# Replacing residues in a nanobody against ribosomal protein bL17

The target is the bacterial large ribosomal subunit protein bL17.

Target sequence: MRHRKNGRQLGRQTKHRWALFRSLVTSLLEHERIETTEAKAKEIRGFTDRMITLGKEGTLPARRQALSFIRSKDVVSKLFSDVAPRFKDRTGGYTRMVKTRRRVGDAAKLVAIELVMRPDTASAKKQIPTASAPASPSAG

Starting nanobody, numbered sequentially rather than by an antibody scheme: QLQLVESGGGLVQAGGSLRLSCTASGSYSIAGWFRQGPGKEREFVAYIFTAGGSTYYADSVKGRFTISRDNAKNTLYLQMNSLKSEDTAVYYCAAISKSEDGEEVWGKGTRVTVSS

Predicted complex (target, then binder):
């Protein structure tokens, strides 16, 4: 059996960066932790921070703006009713990145990007640093 | 149907400035700029939300590039300052249409070449 490199879909998905960013941000808000390349994680961090800020504003215009990007009523509902309230007392720093591995084949740097306040981490006053990045990931 | 037309590309010396324009023929909720350099994947540059006017920038251009809109002309701008050779790329305007499906719409691109 031949081992085939997987990770390139032929055609339009690679060319349409909006759809890629939408999918990744939606997955991050839904699952609260995803693995992707370091480059993509950096690109979607700003989108994710913006979505959480919209959820903190809580207004109808903010919700409509979030819907125009996420496109899933369920994820937006989770963002506004569950995720954003966790960050009421924070001003930024909503995600962190941790190096995980290099992908076989192209050796791309993979990272986990995750929300810093998840249900089991709501009492994370311990401030446990990530294993690979003790400094704050707030600036590139 | 939403259409996007870019203009303003050209040759510019490193350290120089250039302003790109993107005129839209319809309504959109989000619009932005992407670029593709020689031999590279298309990458995000900047975007702006029409509601509220919030802007976001890639780390590589933050502080040097400014995205803005002229609502009267339905035109998106990218002001590019302190240009570097690594900014050489085809720049694409892209938007998410306000039509029923929120379709992605892309312009044909405008070439920017930064010479040393």
């Amino acid at each position: 059996m031949r081992h085939r490199k997987n990770g390139r879909q032929l055609g339009r998905q690679t060319k349409h960066r909006w759809a890629l960013f939408r999918s990744l941000v939606t997955s991050l808000l839904e699952h609260e932790r995803i693995e992707t390349t370091e480059a993509k994680a950096k690109e979607i961090r700003g989108f994710t921070d913006r979505m959480i800020t919209l959820g903190k504003e809580g207004t109808l215009p903010a919700r409509r703006q979030a819907l125009s990007f996420i496109r899933s009523k369920d994820v937006v509902s989770k963002l506004f009713s569950d995720v954003a309230p966790r960050f009421k007392d924070r001003t930024g720093g909503y995600t962190r990145m941790v190096k995980t591995r290099r992908r076989v084949g192209d050796a791309a740097k993979l990272v986990a990007i995750e929300l810093v306040m998840r249900p089991d981490t709501a009492s994370a006053k311990k401030q446990i640093p990530t294993a690979s990045a003790p400094a704050s990931p707030s600036a590139g | 149907q939403l259409q996007l037309v870019e203009s303003g590309g050209g040759l510019v010396q490193a350290g120089g400035s250039l302003r790109l324009s993107c005129t839209a023929s319809g309504s959109y909720s989000i619009a932005g700029w992407f670029r593709q350099g020689p031999g590279k994947e298309r990458e995000f540059v900047a975007y702006i939300f029409t509601a509220g006017g919030s802007t976001y920038y890639a780390d590589s251009v933050k502080g040097r590039f400014t995205i803005s809109r002229d609502n009267a002309k339905n035109t998106l701008y990218l002001q590019m300052n302190s240009l570097k050779s690594e900014d050489t790329a085809v720049y694409y305007c892209a938007a998410i249409s306000k039509s029923e499906d929120g379709e992605e719409v892309w312009g044909k691109g405008t070439r920017v070449t930064v010479s040393s």

All structures and binding effects here are model predictions, so experiments might show something different.

## A to W at position 31, F to S at position 49

Which way does binding move relative to the starting design, our first baseline?

Result: Predicted binding deteriorates sharply.

Binder F49 originally rests against target R50, M51 and Q65, while A31 grazes target W18. The mutant has no reliable pose. Losing the ring at 49 or crowding position 31 could each be responsible.

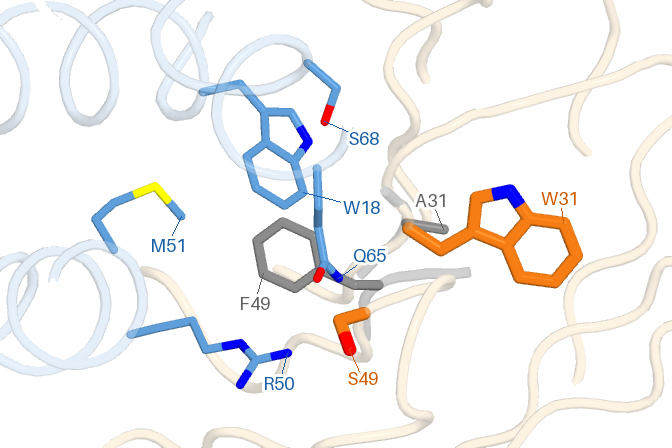
F to S at 49 and A to W at 31, overlaid on the baseline pose, with old side chains gray, new ones orange, and target residues including W18, R50 and M51 blue. These views use one predicted model apiece and draw its polar contacts as dashes; the discussion ignores those that don't recur across predictions.

## Y to V at position 47, F to W at position 49

In the model, do these replacements tighten or loosen the complex?

Result: They tighten the modelled complex, and this mutant becomes the baseline.

Binder V47 keeps tyrosine's contact with target F47 but loses W18. Binder W49 holds target R50 and M51 and trades Q65 for F47, which binder Y56 now also reaches. Shrinking one side chain may let the nearby rings settle around target F47.

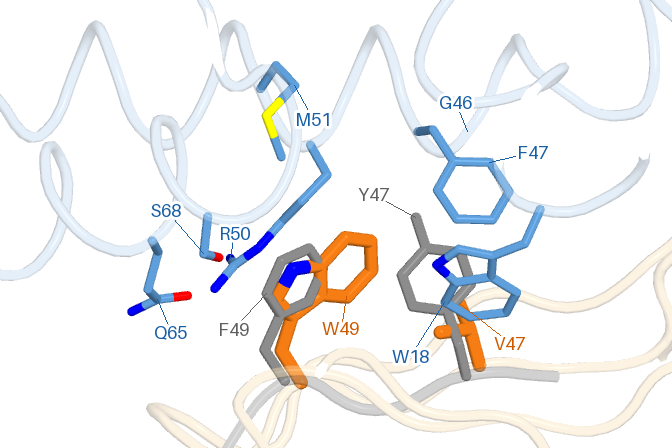
F to W at 49 and Y to V at 47, near target W18, F47, R50 and M51.

## I to T at position 96, D to M at position 101

Suppose both enter the binder. What happens to binding?

Result: It is predicted to weaken, so the baseline stays.

Binder I96 nestles against target W18, R22 and F69, whereas the smaller, polar threonine only skims the surface. Binder M101 also loses aspartate's backbone hydrogen bond with target R71. New hydrogen bonds from binder E104 and W106 apparently cannot compensate.

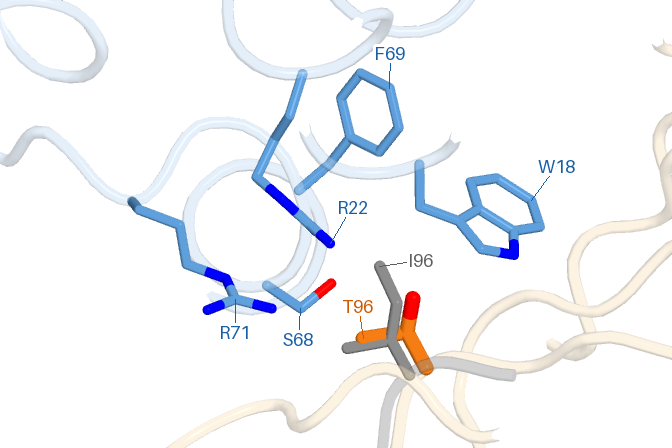
I to T at 96, near target W18, R22 and F69.

## I to L at position 30, W to F at position 49

For this mutant, what is the direction of any change?

Result: Computed binding deteriorates, and neither replacement is kept.

Binder L30 meets target W18 and F69, just as isoleucine does. Binder F49 regains target Q65 but gives up F47, suggesting that tryptophan's larger ring suits this patch better.

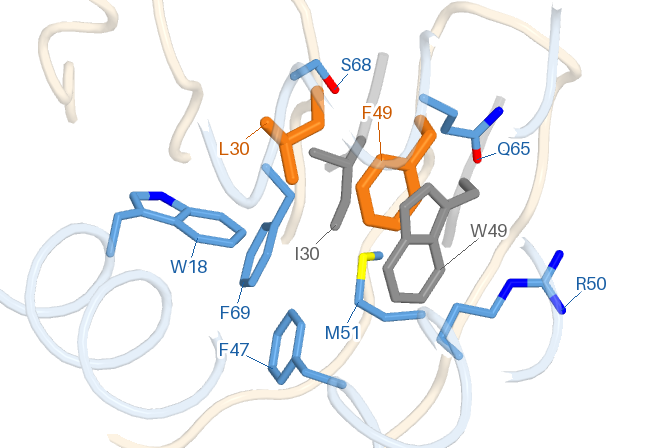
W to F at 49 and I to L at 30, near target W18, F47, Q65 and F69.

## I to L at position 30, G to P at position 32

Does this pair make the complex tighter or looser?

Result: The modelled complex is much looser, and the baseline stands.

In the baseline, binder I30 lies against target W18 and F69, and G32 brushes W18. The mutant cannot be placed with confidence. Since the previous L30 mutant still docks, suspicion falls on proline, which restricts the backbone and removes a hydrogen bond donor.

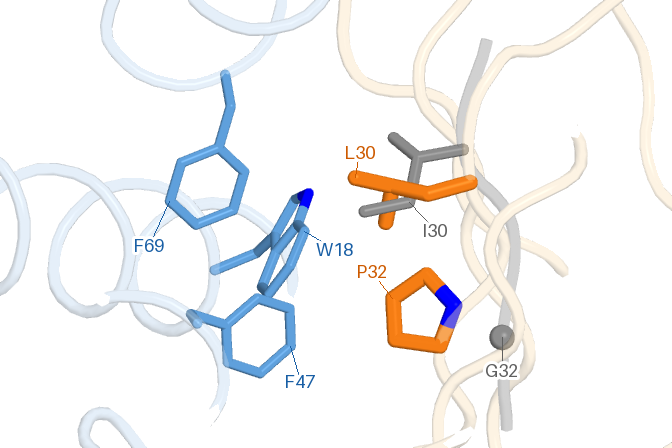
I to L at 30 and G to P at 32, near target W18, F47 and F69.

## I to W at position 30, G to I at position 32

What would happen with larger side chains at both positions?

Result: Binding is expected to weaken greatly, so both are dropped.

Binder W30 keeps target W18 and F69 and adds a hydrogen bond to S68, while binder I32 reaches target W18 and F47. However, binder F34, F44 and I96 lose their packing against target R17, F21 and R22, respectively. The added bulk may pry the wider interface apart.

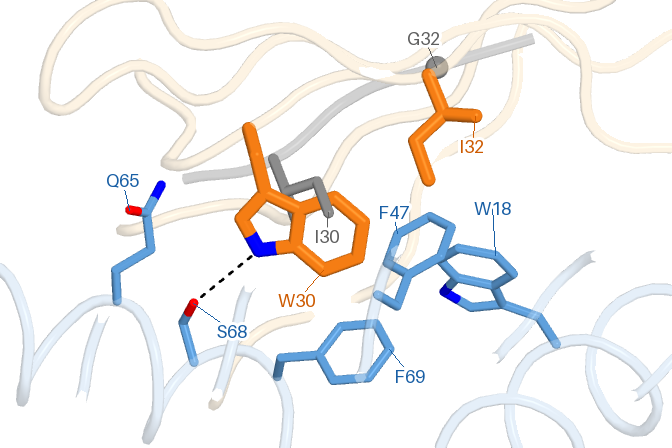
I to W at 30 and G to I at 32, near target W18, F47, S68 and F69.

## W to D at position 49, S to L at position 54

Which way does binding shift for this mutant?

Result: Predicted binding deteriorates severely, leaving the baseline in place.

The replacements remove the ring that covers target F47, R50 and M51, and the serine that hydrogen bonds to R50. No dependable pose emerges. Aspartate might seem a natural partner for arginine, but this largely nonpolar patch probably needs a broad ring more than a charge.

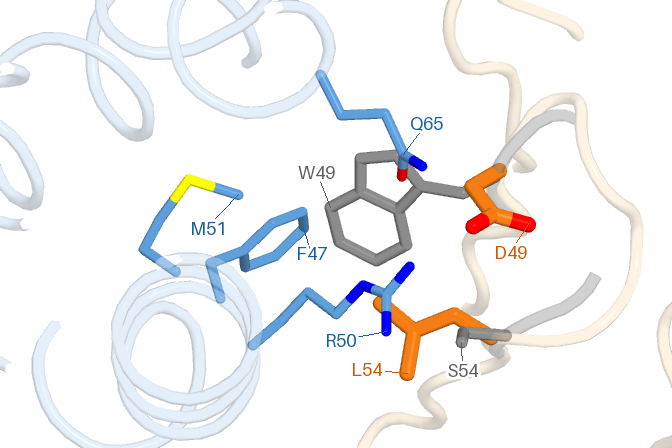
S to L at 54 and W to D at 49, overlaid on the baseline pose near target F47, R50 and M51.

## S to N at position 29, W to F at position 49

Do these replacements tighten or loosen the complex?

Result: They loosen it in the model and are not carried forward.

Binder N29 exchanges serine's hydrogen bond to target S68 for packing there and a backbone hydrogen bond with Q65. Binder F49 again loses target F47. Both mutants that restore phenylalanine fare worse, which points toward tryptophan, though neither isolates it.

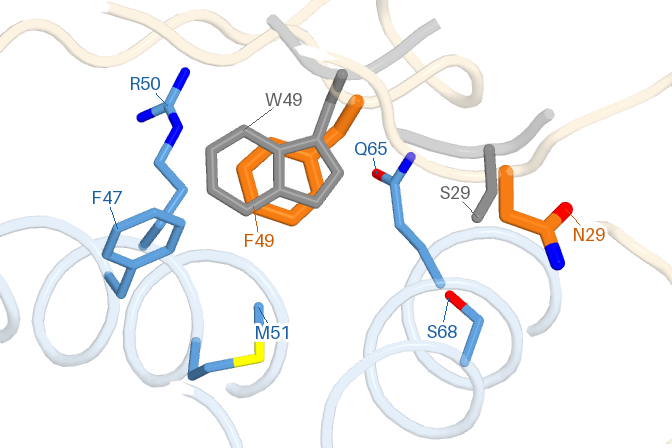
W to F at 49 and S to N at 29, near target F47, Q65 and S68.

## S to G at position 54, Y to W at position 56

Suppose the binder takes this pair. How does binding respond?

Result: Little change is predicted, and the baseline is retained.

Binder G54 loses serine's hydrogen bond and packing with target R50. Like tyrosine, binder W56 covers target G46 and F47, but it hydrogen bonds to the backbone of E43 instead of K42 and G46. A loss and a gain may cancel, or both replacements may be neutral.

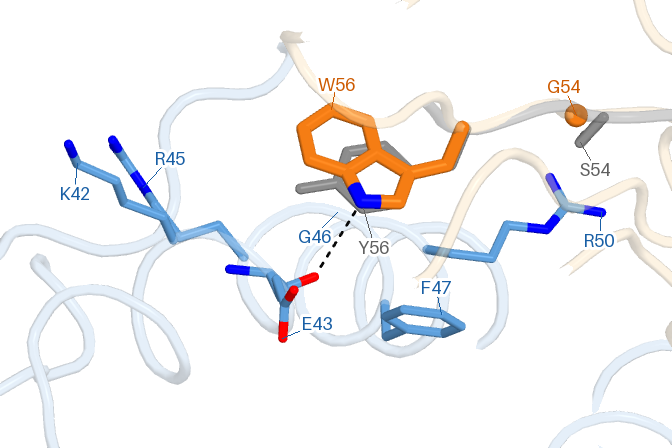
Y to W at 56 and S to G at 54, near target E43, G46, F47 and R50.

## A to V at position 31, Y to P at position 56

In which direction, if any, does binding change?

Result: Computed binding deteriorates steeply, and the mutant is set aside.

Proline offers neither the aromatic ring that binder Y56 lays over target G46 and F47 nor its hydrogen bonding. Valine enlarges binder A31, close to target W18. With no trustworthy pose, the cause remains open.

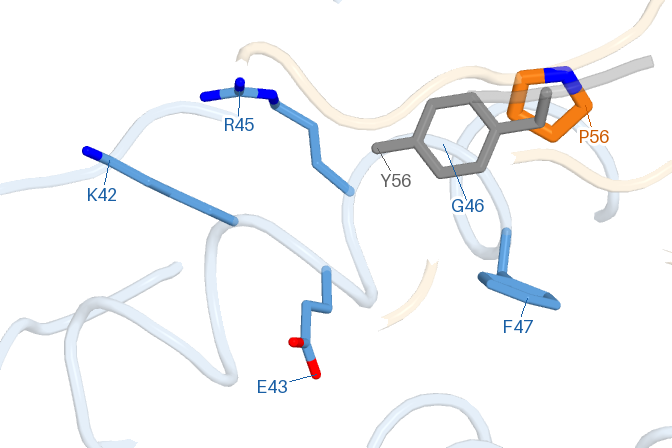
Y to P at 56, near target K42, G46 and F47.

## S to E at position 99, D to G at position 101

Is the complex tighter or looser with this pair?

Result: The modelled complex tightens, giving a new baseline.

Binder E99 only grazes target S68, where serine has no lasting contact. Binder G101 swaps aspartate's bond with target R71 for a backbone-to-backbone hydrogen bond with L67, and binder E100 gains a salt bridge to target K73. Glycine's flexibility may let this loop reseat itself.

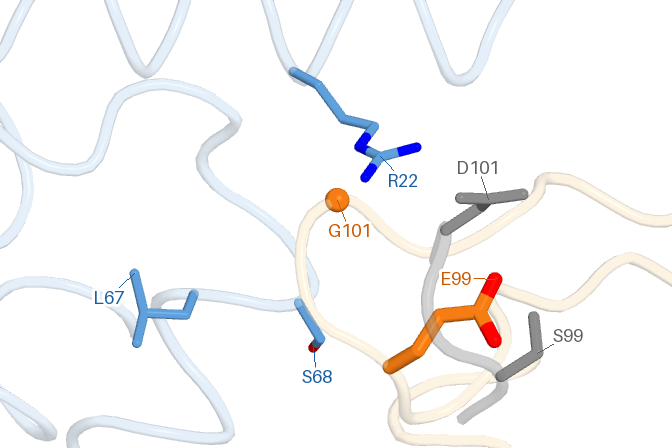
D to G at 101 and S to E at 99, with the old binder overlaid on the new pose near target R22, L67 and S68.

## Y to W at position 56, S to R at position 97

If these replacements are introduced, what happens to binding?

Result: It is expected to improve, and both join the baseline.

Binder W56 again bonds to the backbone of target E43, and now extends its packing from G46 and F47 to R45. Binder R97, like serine, hardly meets target S68. The contacts point to tryptophan's wider surface, but its earlier pairing with G54 is neutral, so arginine or the altered loop may contribute.

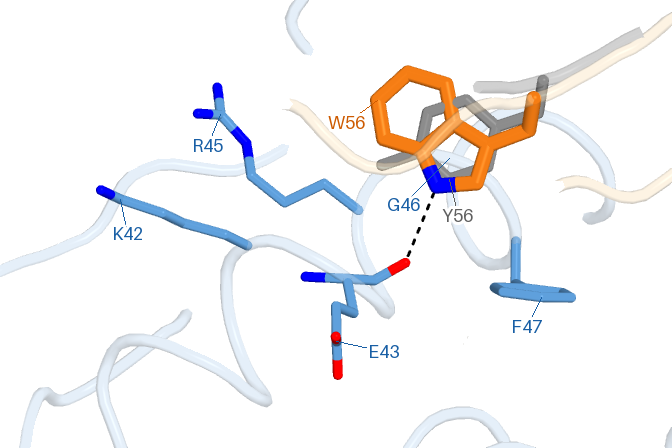
Y to W at 56, near target E43, R45, G46 and F47.

## W to S at position 56, E to F at position 100

Which way does this mutant move binding?

Result: Predicted binding deteriorates, so the baseline holds.

Binder S56 gives up tryptophan's packing and hydrogen bond, leaving faint contact with target G46 and R50. Binder F100 still lies against target L67 and K73 and adds R71, but cannot form glutamate's salt bridge. The extra packing seems too little to cover these losses.

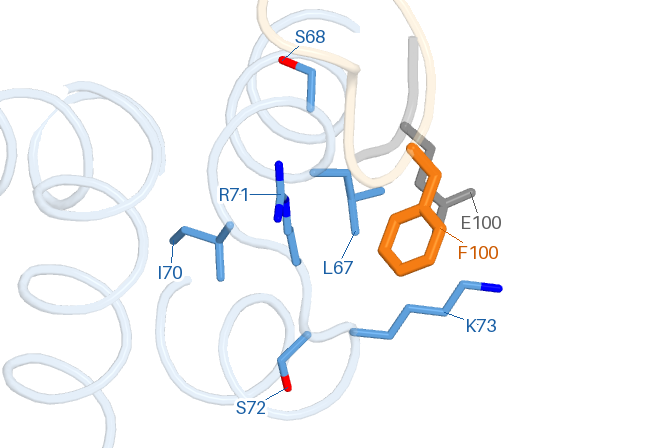
E to F at 100, near target L67, R71 and K73.

## S to F at position 54, E to R at position 104

Does the complex tighten or loosen here?

Result: It loosens greatly in the model, and neither replacement stays.

Binder F54 leans on target R50, which serine by now only brushes. Binder R104 still touches target W18 and A19, but loses glutamate's salt bridge with R22 and shifts its hydrogen bond from the backbone of A19 to that of K15. Reversing the charge beside an arginine is the likelier cause.

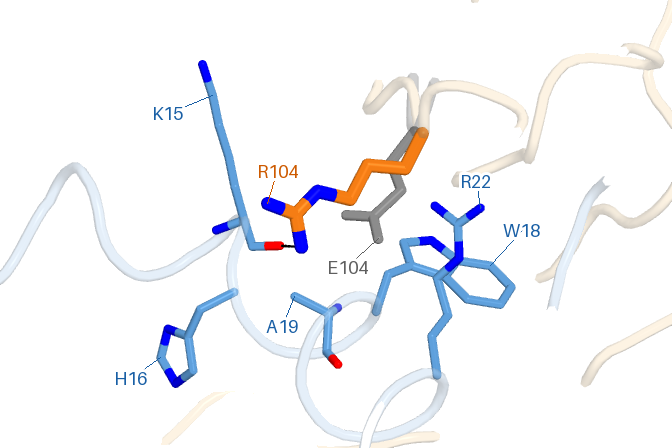
E to R at 104, near target K15, W18, A19 and R22.

## I to M at position 30, G to P at position 102

Suppose both are made. What becomes of binding?

Result: It is predicted to weaken drastically, and the baseline remains.

Binder M30 keeps target W18 but trades F47 for F69. Binder P102 loses glycine's backbone hydrogen bonds with target R22 and S68, and binder I96 slips off target R22 and F69. Proline plausibly distorts the loop.

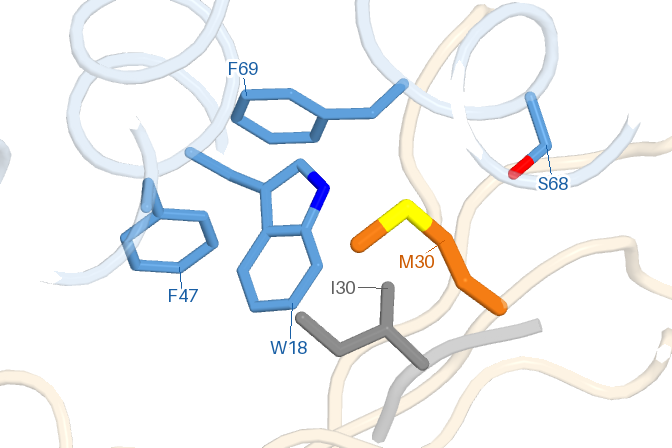
I to M at 30, near target W18, F47 and F69.

## What bL17 wants from a binder

The best design overall: QLQLVESGGGLVQAGGSLRLSCTASGSYSIAGWFRQGPGKEREFVAVIWTAGGSTWYADSVKGRFTISRDNAKNTLYLQMNSLKSEDTAVYYCAAIRKEEGGEEVWGKGTRVTVSS

It carries Y to V at position 47, F to W at 49, Y to W at 56, S to R at 97, S to E at 99 and D to G at 101. Its predicted binding is far better than the starting design's, with moderate confidence in the modelled interface.

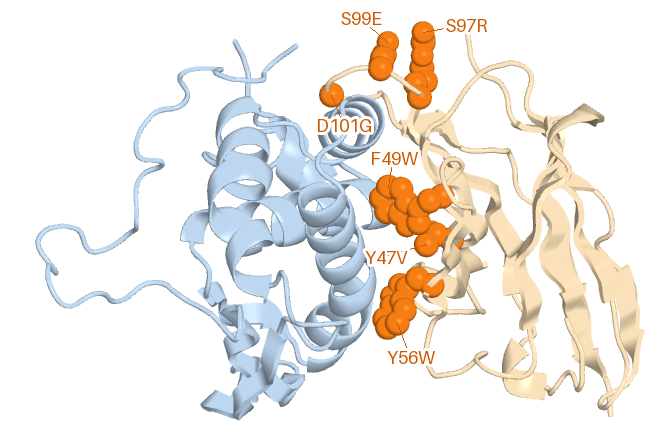
The final complex, with the target pale blue, the binder pale orange and the replaced side chains as orange spheres.

The predictions favor nonpolar cover for target W18, F21, F47 and F69, supplied by binder I30, F34, F44, V47, I96 and W106. They favor broad rings at binder positions 49 and 56, against the target helix that carries R45, G46, R50 and M51.

In the binder's loop, they favor glutamates at 100 and 104, facing target K73 and R22, and glycines at 101 and 102, whose backbones hydrogen bond to the target.

Because the replacements come in pairs, individual roles remain inferences. Still, the predictions argue against added bulk at binder positions 30 to 32, proline at 32, 56 or 102, small polar side chains at 49, 56 or 96, and a positive charge at 104.